Interviewer: The target is a bacterial stress protein: MFRHIVLLAWTADATAEQKADAAAQLAKLPGAIPEIRHYEIGVDAGVNEGNHDLAVVADFDDVDGYLVYRDHPAHLAVITDYLKPILATRAAVQHQL

The starting antibody Fv, with each chain numbered sequentially, is: VH: EVQLVESGGGLVQPGGSLKLSCAASGFTFSDSYMNWVRQAPGKGLEWVARILIDFFSYDTYYADSVKDRFTISRDDSKNTAYLQMNNLKTEDTAVYYCARQALDRPFGLDYWGQGTLVTVSS VL: QTVVTQEPSLTVSPGGTVTLTCGSSTGAITYLNLVNWVQQKPGQAPRGLIGSTSNRFSGTPARFSGSLLGGKAALTLSGVQPEDEAEYYCLLLYGLSVVFGGGTKLTVL

In silico complex, binder last:
Amino acid sequence: MFRHIVLLAWTADATAEQKADAAAQLAKLPGAIPEIRHYEIGVDAGVNEGNHDLAVVADFDDVDGYLVYRDHPAHLAVITDYLKPILATRAAVQHQL
Amino acid sequence: EVQLVESGGGLVQPGGSLKLSCAASGFTFSDSYMNWVRQAPGKGLEWVARILIDFFSYDTYYADSVKDRFTISRDDSKNTAYLQMNNLKTEDTAVYYCARQALDRPFGLDYWGQGTLVTVSS
Amino acid sequence: QTVVTQEPSLTVSPGGTVTLTCGSSTGAITYLNLVNWVQQKPGQAPRGLIGSTSNRFSGTPARFSGSLLGGKAALTLSGVQPEDEAEYYCLLLYGLSVVFGGGTKLTVL
Repeated sequence: MFRHIVLLAWTADATAEQKADAAAQLAKLPGAIPEIRHYEIGVDAGVNEGNHDLAVVADFDDVDGYLVYRDHPAHLAVITDYLKPILATRAAVQHQL
Repeated sequence: EVQLVESGGGLVQPGGSLKLSCAASGFTFSDSYMNWVRQAPGKGLEWVARILIDFFSYDTYYADSVKDRFTISRDDSKNTAYLQMNNLKTEDTAVYYCARQALDRPFGLDYWGQGTLVTVSS
Repeated sequence: QTVVTQEPSLTVSPGGTVTLTCGSSTGAITYLNLVNWVQQKPGQAPRGLIGSTSNRFSGTPARFSGSLLGGKAALTLSGVQPEDEAEYYCLLLYGLSVVFGGGTKLTVL
């Protein structure tokens, strides 16, 4: 299994509606992309200052499954329409399970 | 109007270097993957390199035939993609096209430049 | 090493229907391969026709259609015009690379 982990931080002027729309659109991706074997989205709990705002964990059979996801039209549409307009920072790590 | 204009081609000796440019206009350059594709005289199309967007850390990919000799890059502030070609060989002789890879629907290589000729000959 | 195979040449009469195919050495082509079709007229730069297997790019005439057929990608031209005489390339968008077919020369006679 191949695990992809992303942390997203929003710009200071991002509205609550924009943040909610971003998370909601990401949550629809498992229904559109069968290569996703496991998918978790978490909004930061607000305990520590300096945390990112949203975590995404996606699992695939292998690297090829991740690459299909990365370039999938449904995923790219979410990025361009909902993430990029409010994104401040992105961090990612990927590892074998 | 979407336009891609390649420049920097020319005659070079084997082992030499060239840097190609692709000036883009008429679309949001920073939202597209960019590709270089070449066509040797009388031959078909051969993919050379791809560069992703800032969201994906500008990751780059290369055909095996050019790996470690060519470097694709981009400057989103100038709406320009580049191909640095080092240690050129006679088999690198081709017309080099830049092509936009649309990320929205439909996904793929929709707009192409007119190409720039690279001739590698002694 | 993936090889993408196309018919080297095809001939069609004006007004006729022709189907070009695109096969992969690694197995059946699916919608996940995100097949493109590219047209190149003699002495001209290439032009994108079809992306995402079946979707026409802006400016592509309605007589061009893309599909999957028997484990291959297919480009069907219905009501072929003399200006459709060109070389047609398919390509597969694998995650790390792009693989072009050898091209099909379409002659309209």

Designer: All structures and binding effects here are inferred by computation, not observed in experiments.

Interviewer: What does tyrosine in place of VL Leu34 do?

Designer: This CDR-L1 leucine rests against target Pro73. The variant ranks higher and becomes the template, the design that further substitutions build on and are compared with. Tyrosine only grazes target Val68, Asp71, His72 and Pro73, so the contacts offer no clear explanation.

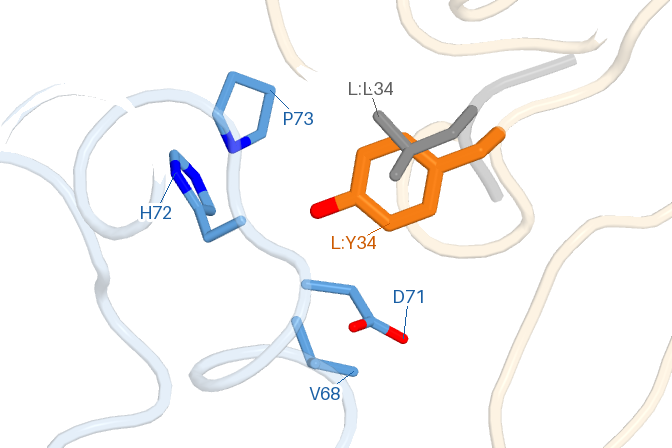
Tyrosine (orange) in place of VL Leu34 (gray), with target Val68, Asp71, His72 and Pro73 (blue). Only one of the repeated predictions is pictured each time, with dashes for its possible hydrogen bonds; the discussion ignores those that don't recur across predictions.

Interviewer: And serine in place of VL Gly95?

Designer: The glycine, in CDR-L3, lightly brushes target Leu67, Arg70 and Asp71. Predicted binding is improved, and serine is kept. It packs against Leu67 and makes a backbone hydrogen bond to Arg70, a bond also present in the starting model. A close approach between the positive charges of VH Arg50 and target Arg70 disappears too. Better packing or reduced repulsion could contribute.

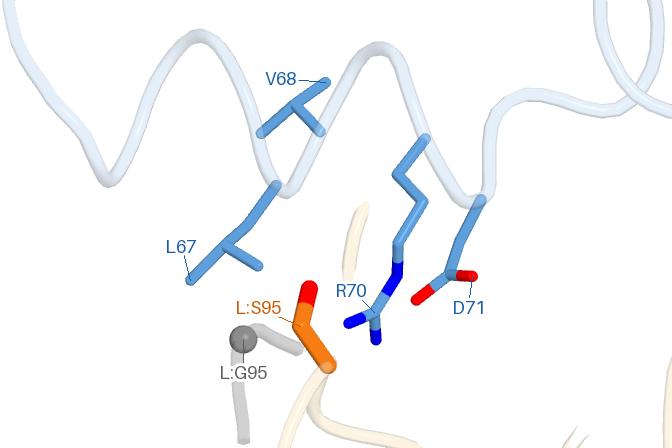
Serine in place of VL Gly95, with target Leu67, Val68, Arg70 and Asp71.

Interviewer: How about glutamate in place of VH Arg105?

Designer: That CDR-H3 arginine has no consistent contact with the target. The substitution is predicted to be helpful and joins the template. Glutamate lies against target Pro73. The gain may come from that contact or from reversing the charge, and this variant cannot separate the two.

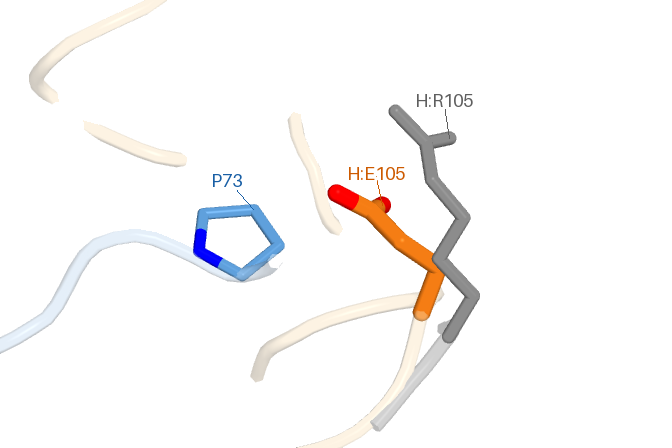
Glutamate in place of VH Arg105, with target Pro73.

Interviewer: What happens with threonine in place of VL Tyr34?

Designer: In the current template, the tyrosine sits against target Pro73. Threonine comes out behind in the prediction, so tyrosine stays. The new residue makes no lasting target contact, while VH Glu105 loses target Pro73 and VH Phe107 loses target Leu76. Threonine is probably too short to reach the helix.

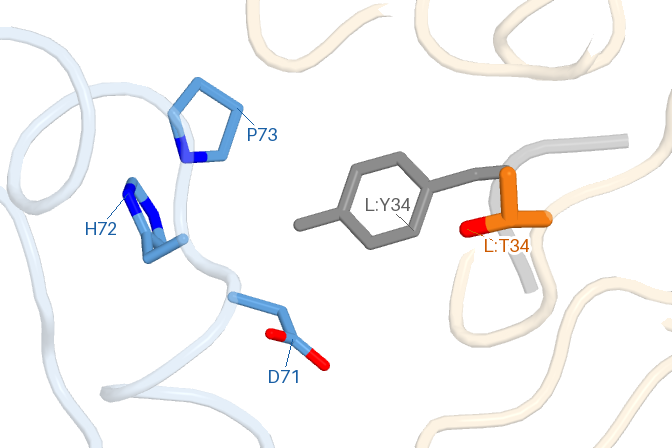
Threonine in place of VL Tyr34, with target Asp71, His72 and Pro73.

Interviewer: What about leucine in place of VH Phe56?

Designer: This CDR-H2 ring nestles among target Arg70, His75, Leu76 and Ile79. The variant is inferior by the score and is set aside. Leucine retains only Arg70. Neighboring VH Phe55 picks up target Leu8 and Lys84, but that apparently cannot replace the ring's broad coverage.

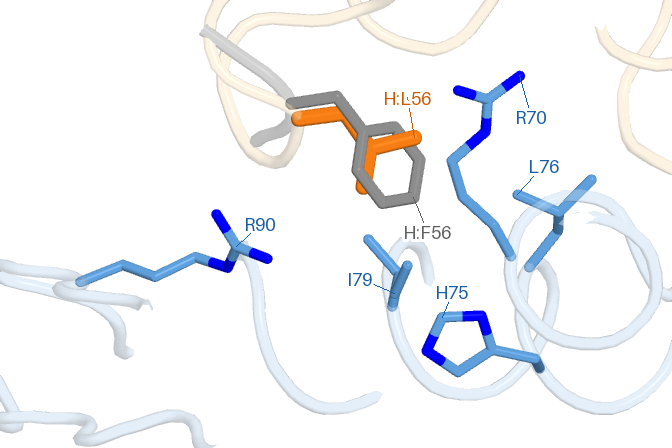
Leucine in place of VH Phe56, with target Arg70, His75, Leu76, Ile79 and Arg90.

Interviewer: And valine in place of VL Tyr34?

Designer: This removes the ring that meets target Pro73. The variant ranks lower, leaving the template as it is. Valine finds no steady partner, and the same VH Glu105 and Phe107 contacts vanish as with threonine. The two side chains are similar in shape but differ in polarity, which suggests that reach is the problem.

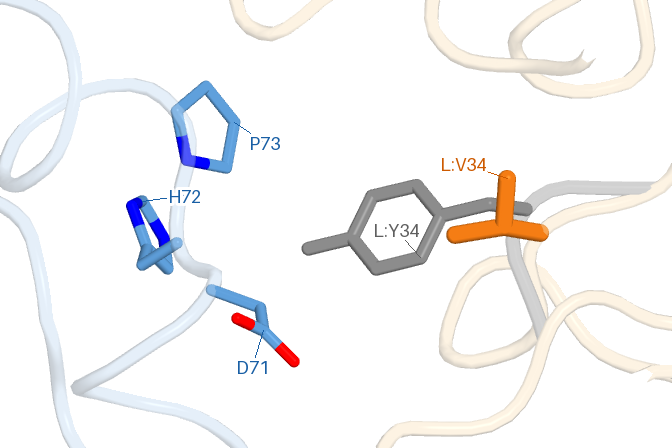
Valine in place of VL Tyr34, with target Asp71, His72 and Pro73.

Interviewer: How does phenylalanine in place of VH Leu103 fare?

Designer: The leucine, in CDR-H3, touches target Leu76. Predicted binding is reduced, and leucine remains. Phenylalanine still meets Leu76, but VH Phe107 loses that residue and VH Glu105 loses target Pro73. The bulkier ring may displace its neighbors in the loop.

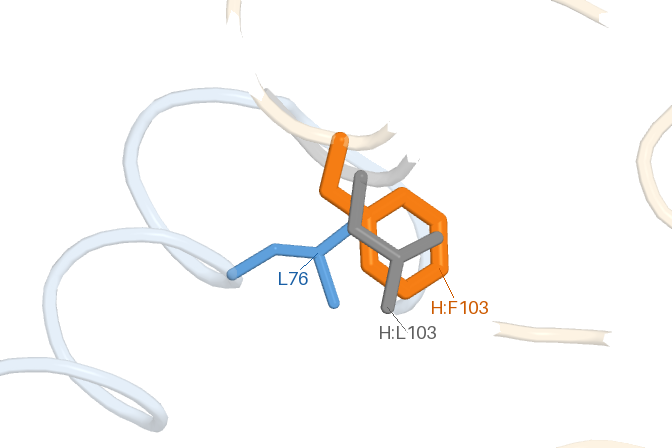
Phenylalanine in place of VH Leu103, with target Leu76.

Interviewer: What does proline in place of VL Ser95 do?

Designer: Serine contacts target Leu67 and has the backbone hydrogen bond to target Arg70. The proline variant is superior by the score and becomes the template. Both interactions persist, so contacts alone do not explain the gain. Proline restricts backbone motion and may hold the loop in a suitable shape.

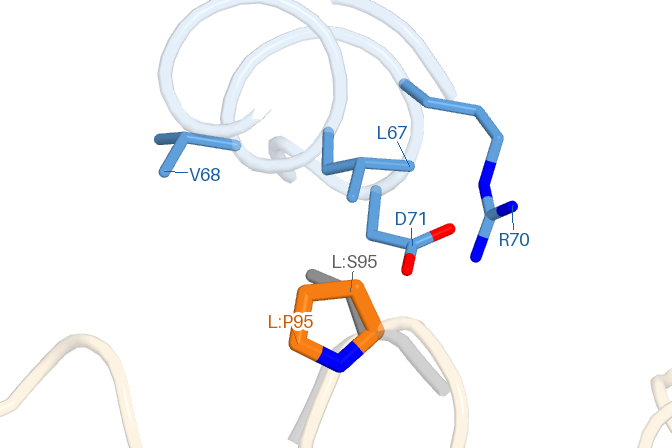
Proline in place of VL Ser95, with target Leu67, Val68, Arg70 and Asp71.

Interviewer: How about aspartate in place of VL Tyr34?

Designer: Tyrosine still leans on target Pro73. Aspartate comes out far behind in the prediction and is dropped. It makes no stable target contact, and VL Leu32 loses target Val68. Besides being short, it may bring a negative charge near target Asp71, which could explain a larger penalty than threonine or valine incurs.

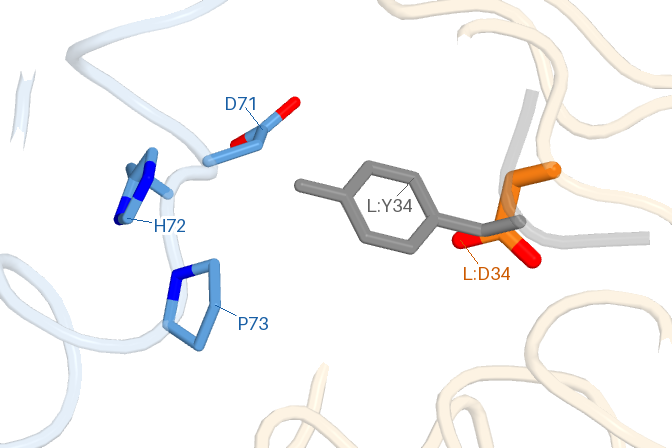
Aspartate in place of VL Tyr34, with target Asp71, His72 and Pro73.

Interviewer: And glutamine in place of VL Pro95?

Designer: Proline supplies packing against target Leu67 and the backbone bond to target Arg70. The substitution is predicted to be very harmful, so proline stays. Glutamine keeps Leu67, but the hydrogen bond goes, as does the contact between VL Leu32 and target Val68. A long, flexible residue probably supports this loop geometry less well than compact serine or proline.

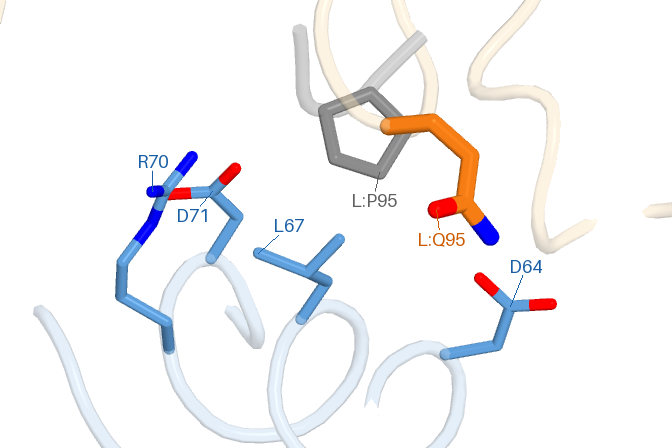
Glutamine in place of VL Pro95, with target Asp64, Leu67, Arg70 and Asp71.

Interviewer: What happens with methionine in place of VH Phe56?

Designer: The phenylalanine spans target Arg70, His75, Leu76 and Ile79. Methionine ranks lower and is not carried forward. Like leucine, it holds on to Arg70 alone. Being hydrophobic seems insufficient here, where a broad, flat ring can meet several side chains at once.

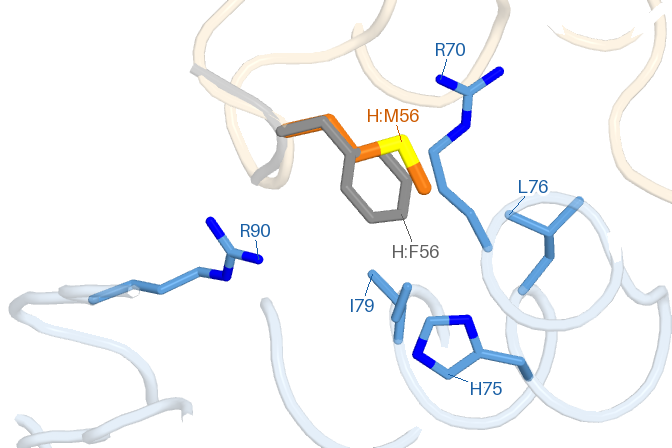
Methionine in place of VH Phe56, with target Arg70, His75, Leu76, Ile79 and Arg90.

Interviewer: What about valine in place of VL Leu96?

Designer: This CDR-L3 leucine lies against target Leu67. Predicted binding is essentially unchanged, and the template keeps leucine. Valine only skims Leu67, while VH Asp31 loses target Thr80 and VL Leu32 loses target Val68. Those contacts may matter little, which cautions against blaming the Val68 loss for the results of other variants.

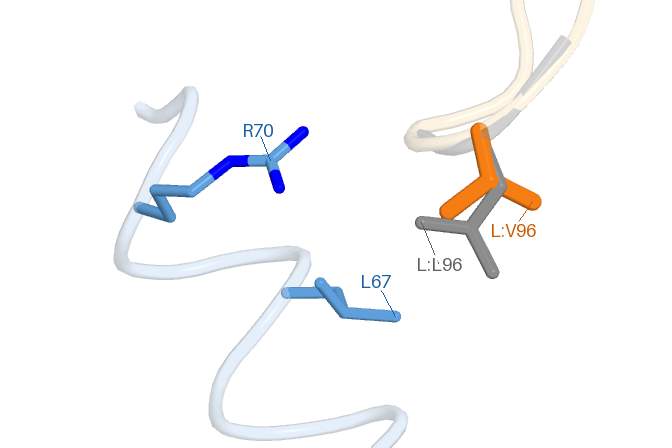
Valine in place of VL Leu96, with target Leu67 and Arg70.

Interviewer: How does leucine in place of VH Phe55 fare?

Designer: This CDR-H2 residue fits against target Ile79, Leu83, Leu87 and Arg90, with a backbone hydrogen bond to Arg90. Predicted binding is greatly reduced, so phenylalanine is retained. Leucine preserves the bond and the packing with Ile79 and Arg90, but misses Leu83 and Leu87. Covering that hydrophobic patch is likely the ring's main contribution.

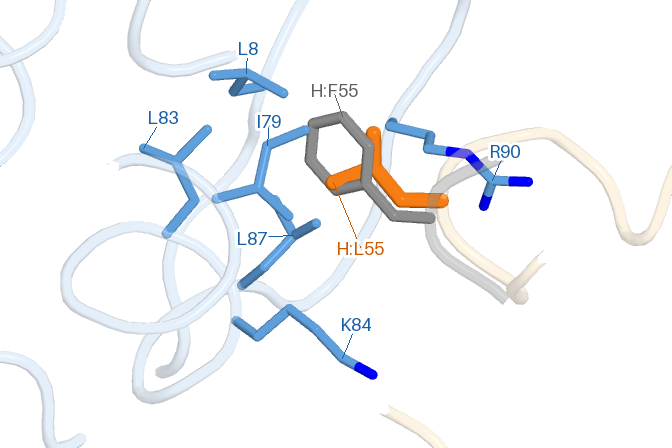
Leucine in place of VH Phe55, with target Leu8, Ile79, Leu83, Lys84, Leu87 and Arg90.

Interviewer: And phenylalanine in place of VL Leu96?

Designer: The leucine's partner is target Leu67. This variant is inferior by the score and is not adopted. Phenylalanine also packs against Leu67, so the contacts leave the result unexplained. Since valine is tolerated, the ring may simply be too bulky.

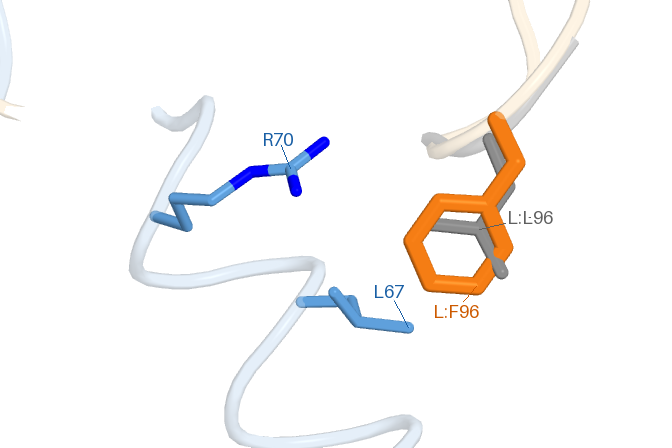
Phenylalanine in place of VL Leu96, with target Leu67 and Arg70.

Interviewer: What does leucine in place of VL Tyr34 do?

Designer: It restores the starting residue where tyrosine contacts target Pro73. The variant ranks lower, and tyrosine stays. Leucine now has no dependable target contact, and VH Asp31 and VL Leu32 lose target Thr80 and Val68, respectively. Although leucine reaches Pro73 in the starting model, an aromatic face may suit the proline ring better.

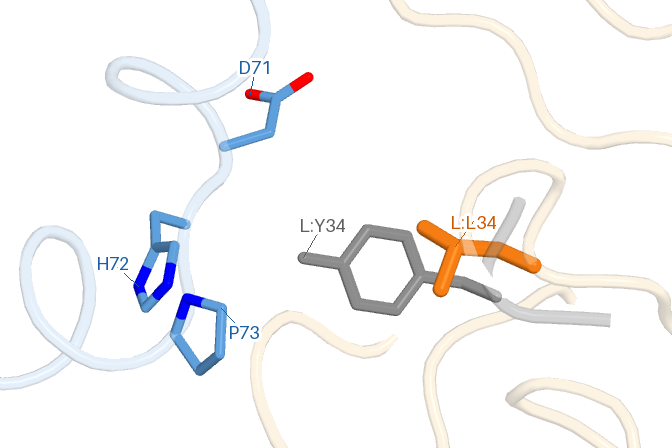
Leucine in place of VL Tyr34, with target Asp71, His72 and Pro73.

Interviewer: Which design is best overall?

Designer: The one combining VH Glu105, VL Tyr34 and VL Pro95. It ranks far higher than the start, and its interface is predicted with confidence. Its sequence is: VH: EVQLVESGGGLVQPGGSLKLSCAASGFTFSDSYMNWVRQAPGKGLEWVARILIDFFSYDTYYADSVKDRFTISRDDSKNTAYLQMNNLKTEDTAVYYCARQALDEPFGLDYWGQGTLVTVSS VL: QTVVTQEPSLTVSPGGTVTLTCGSSTGAITYLNYVNWVQQKPGQAPRGLIGSTSNRFSGTPARFSGSLLGGKAALTLSGVQPEDEAEYYCLLLYPLSVVFGGGTKLTVL

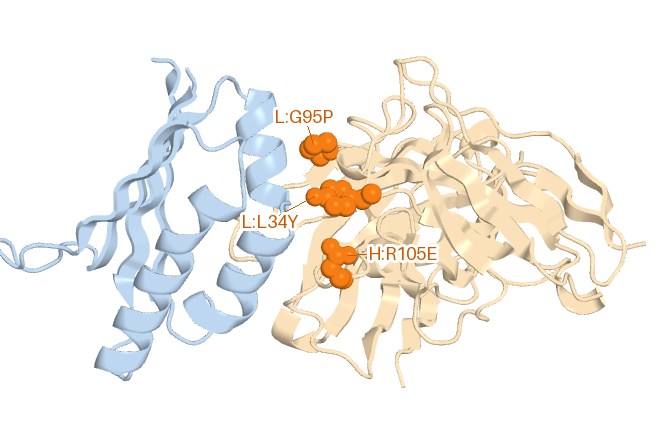
The whole final complex, with the target pale blue, the binder pale orange and the side chains that differ from the start as orange spheres.

Interviewer: What does this target want from a binder?

Designer: The predictions favor aromatic rings on its largely helical surface: VH Phe55 on target Ile79, Leu83, Leu87 and Arg90; VH Phe56 among target Arg70, His75, Leu76 and Ile79; and VL Tyr34 on target Pro73. They also favor proline at VL 95, beside target Leu67 and bonded through the backbone to Arg70. Glutamate is preferred to arginine at VH 105, although its contact with target Pro73 does not persist in the final model.

Polar contacts accompany this packing: VH Ser30 and Asp31 with target Lys84, VH Tyr33 with target Asp71, and VH Tyr61 with target Arg70. No variant tests those positions, or VH Arg50, which again sits near target Arg70 in the final model.

The predictions disfavor trading those aromatic rings for the nonaromatic residues tried, especially leucine at VH 55 and aspartate at VL 34. They also weigh heavily against glutamine at VL 95. Elsewhere they prefer moderate aliphatic side chains to phenylalanine: leucine at VH 103, and leucine or valine at VL 96.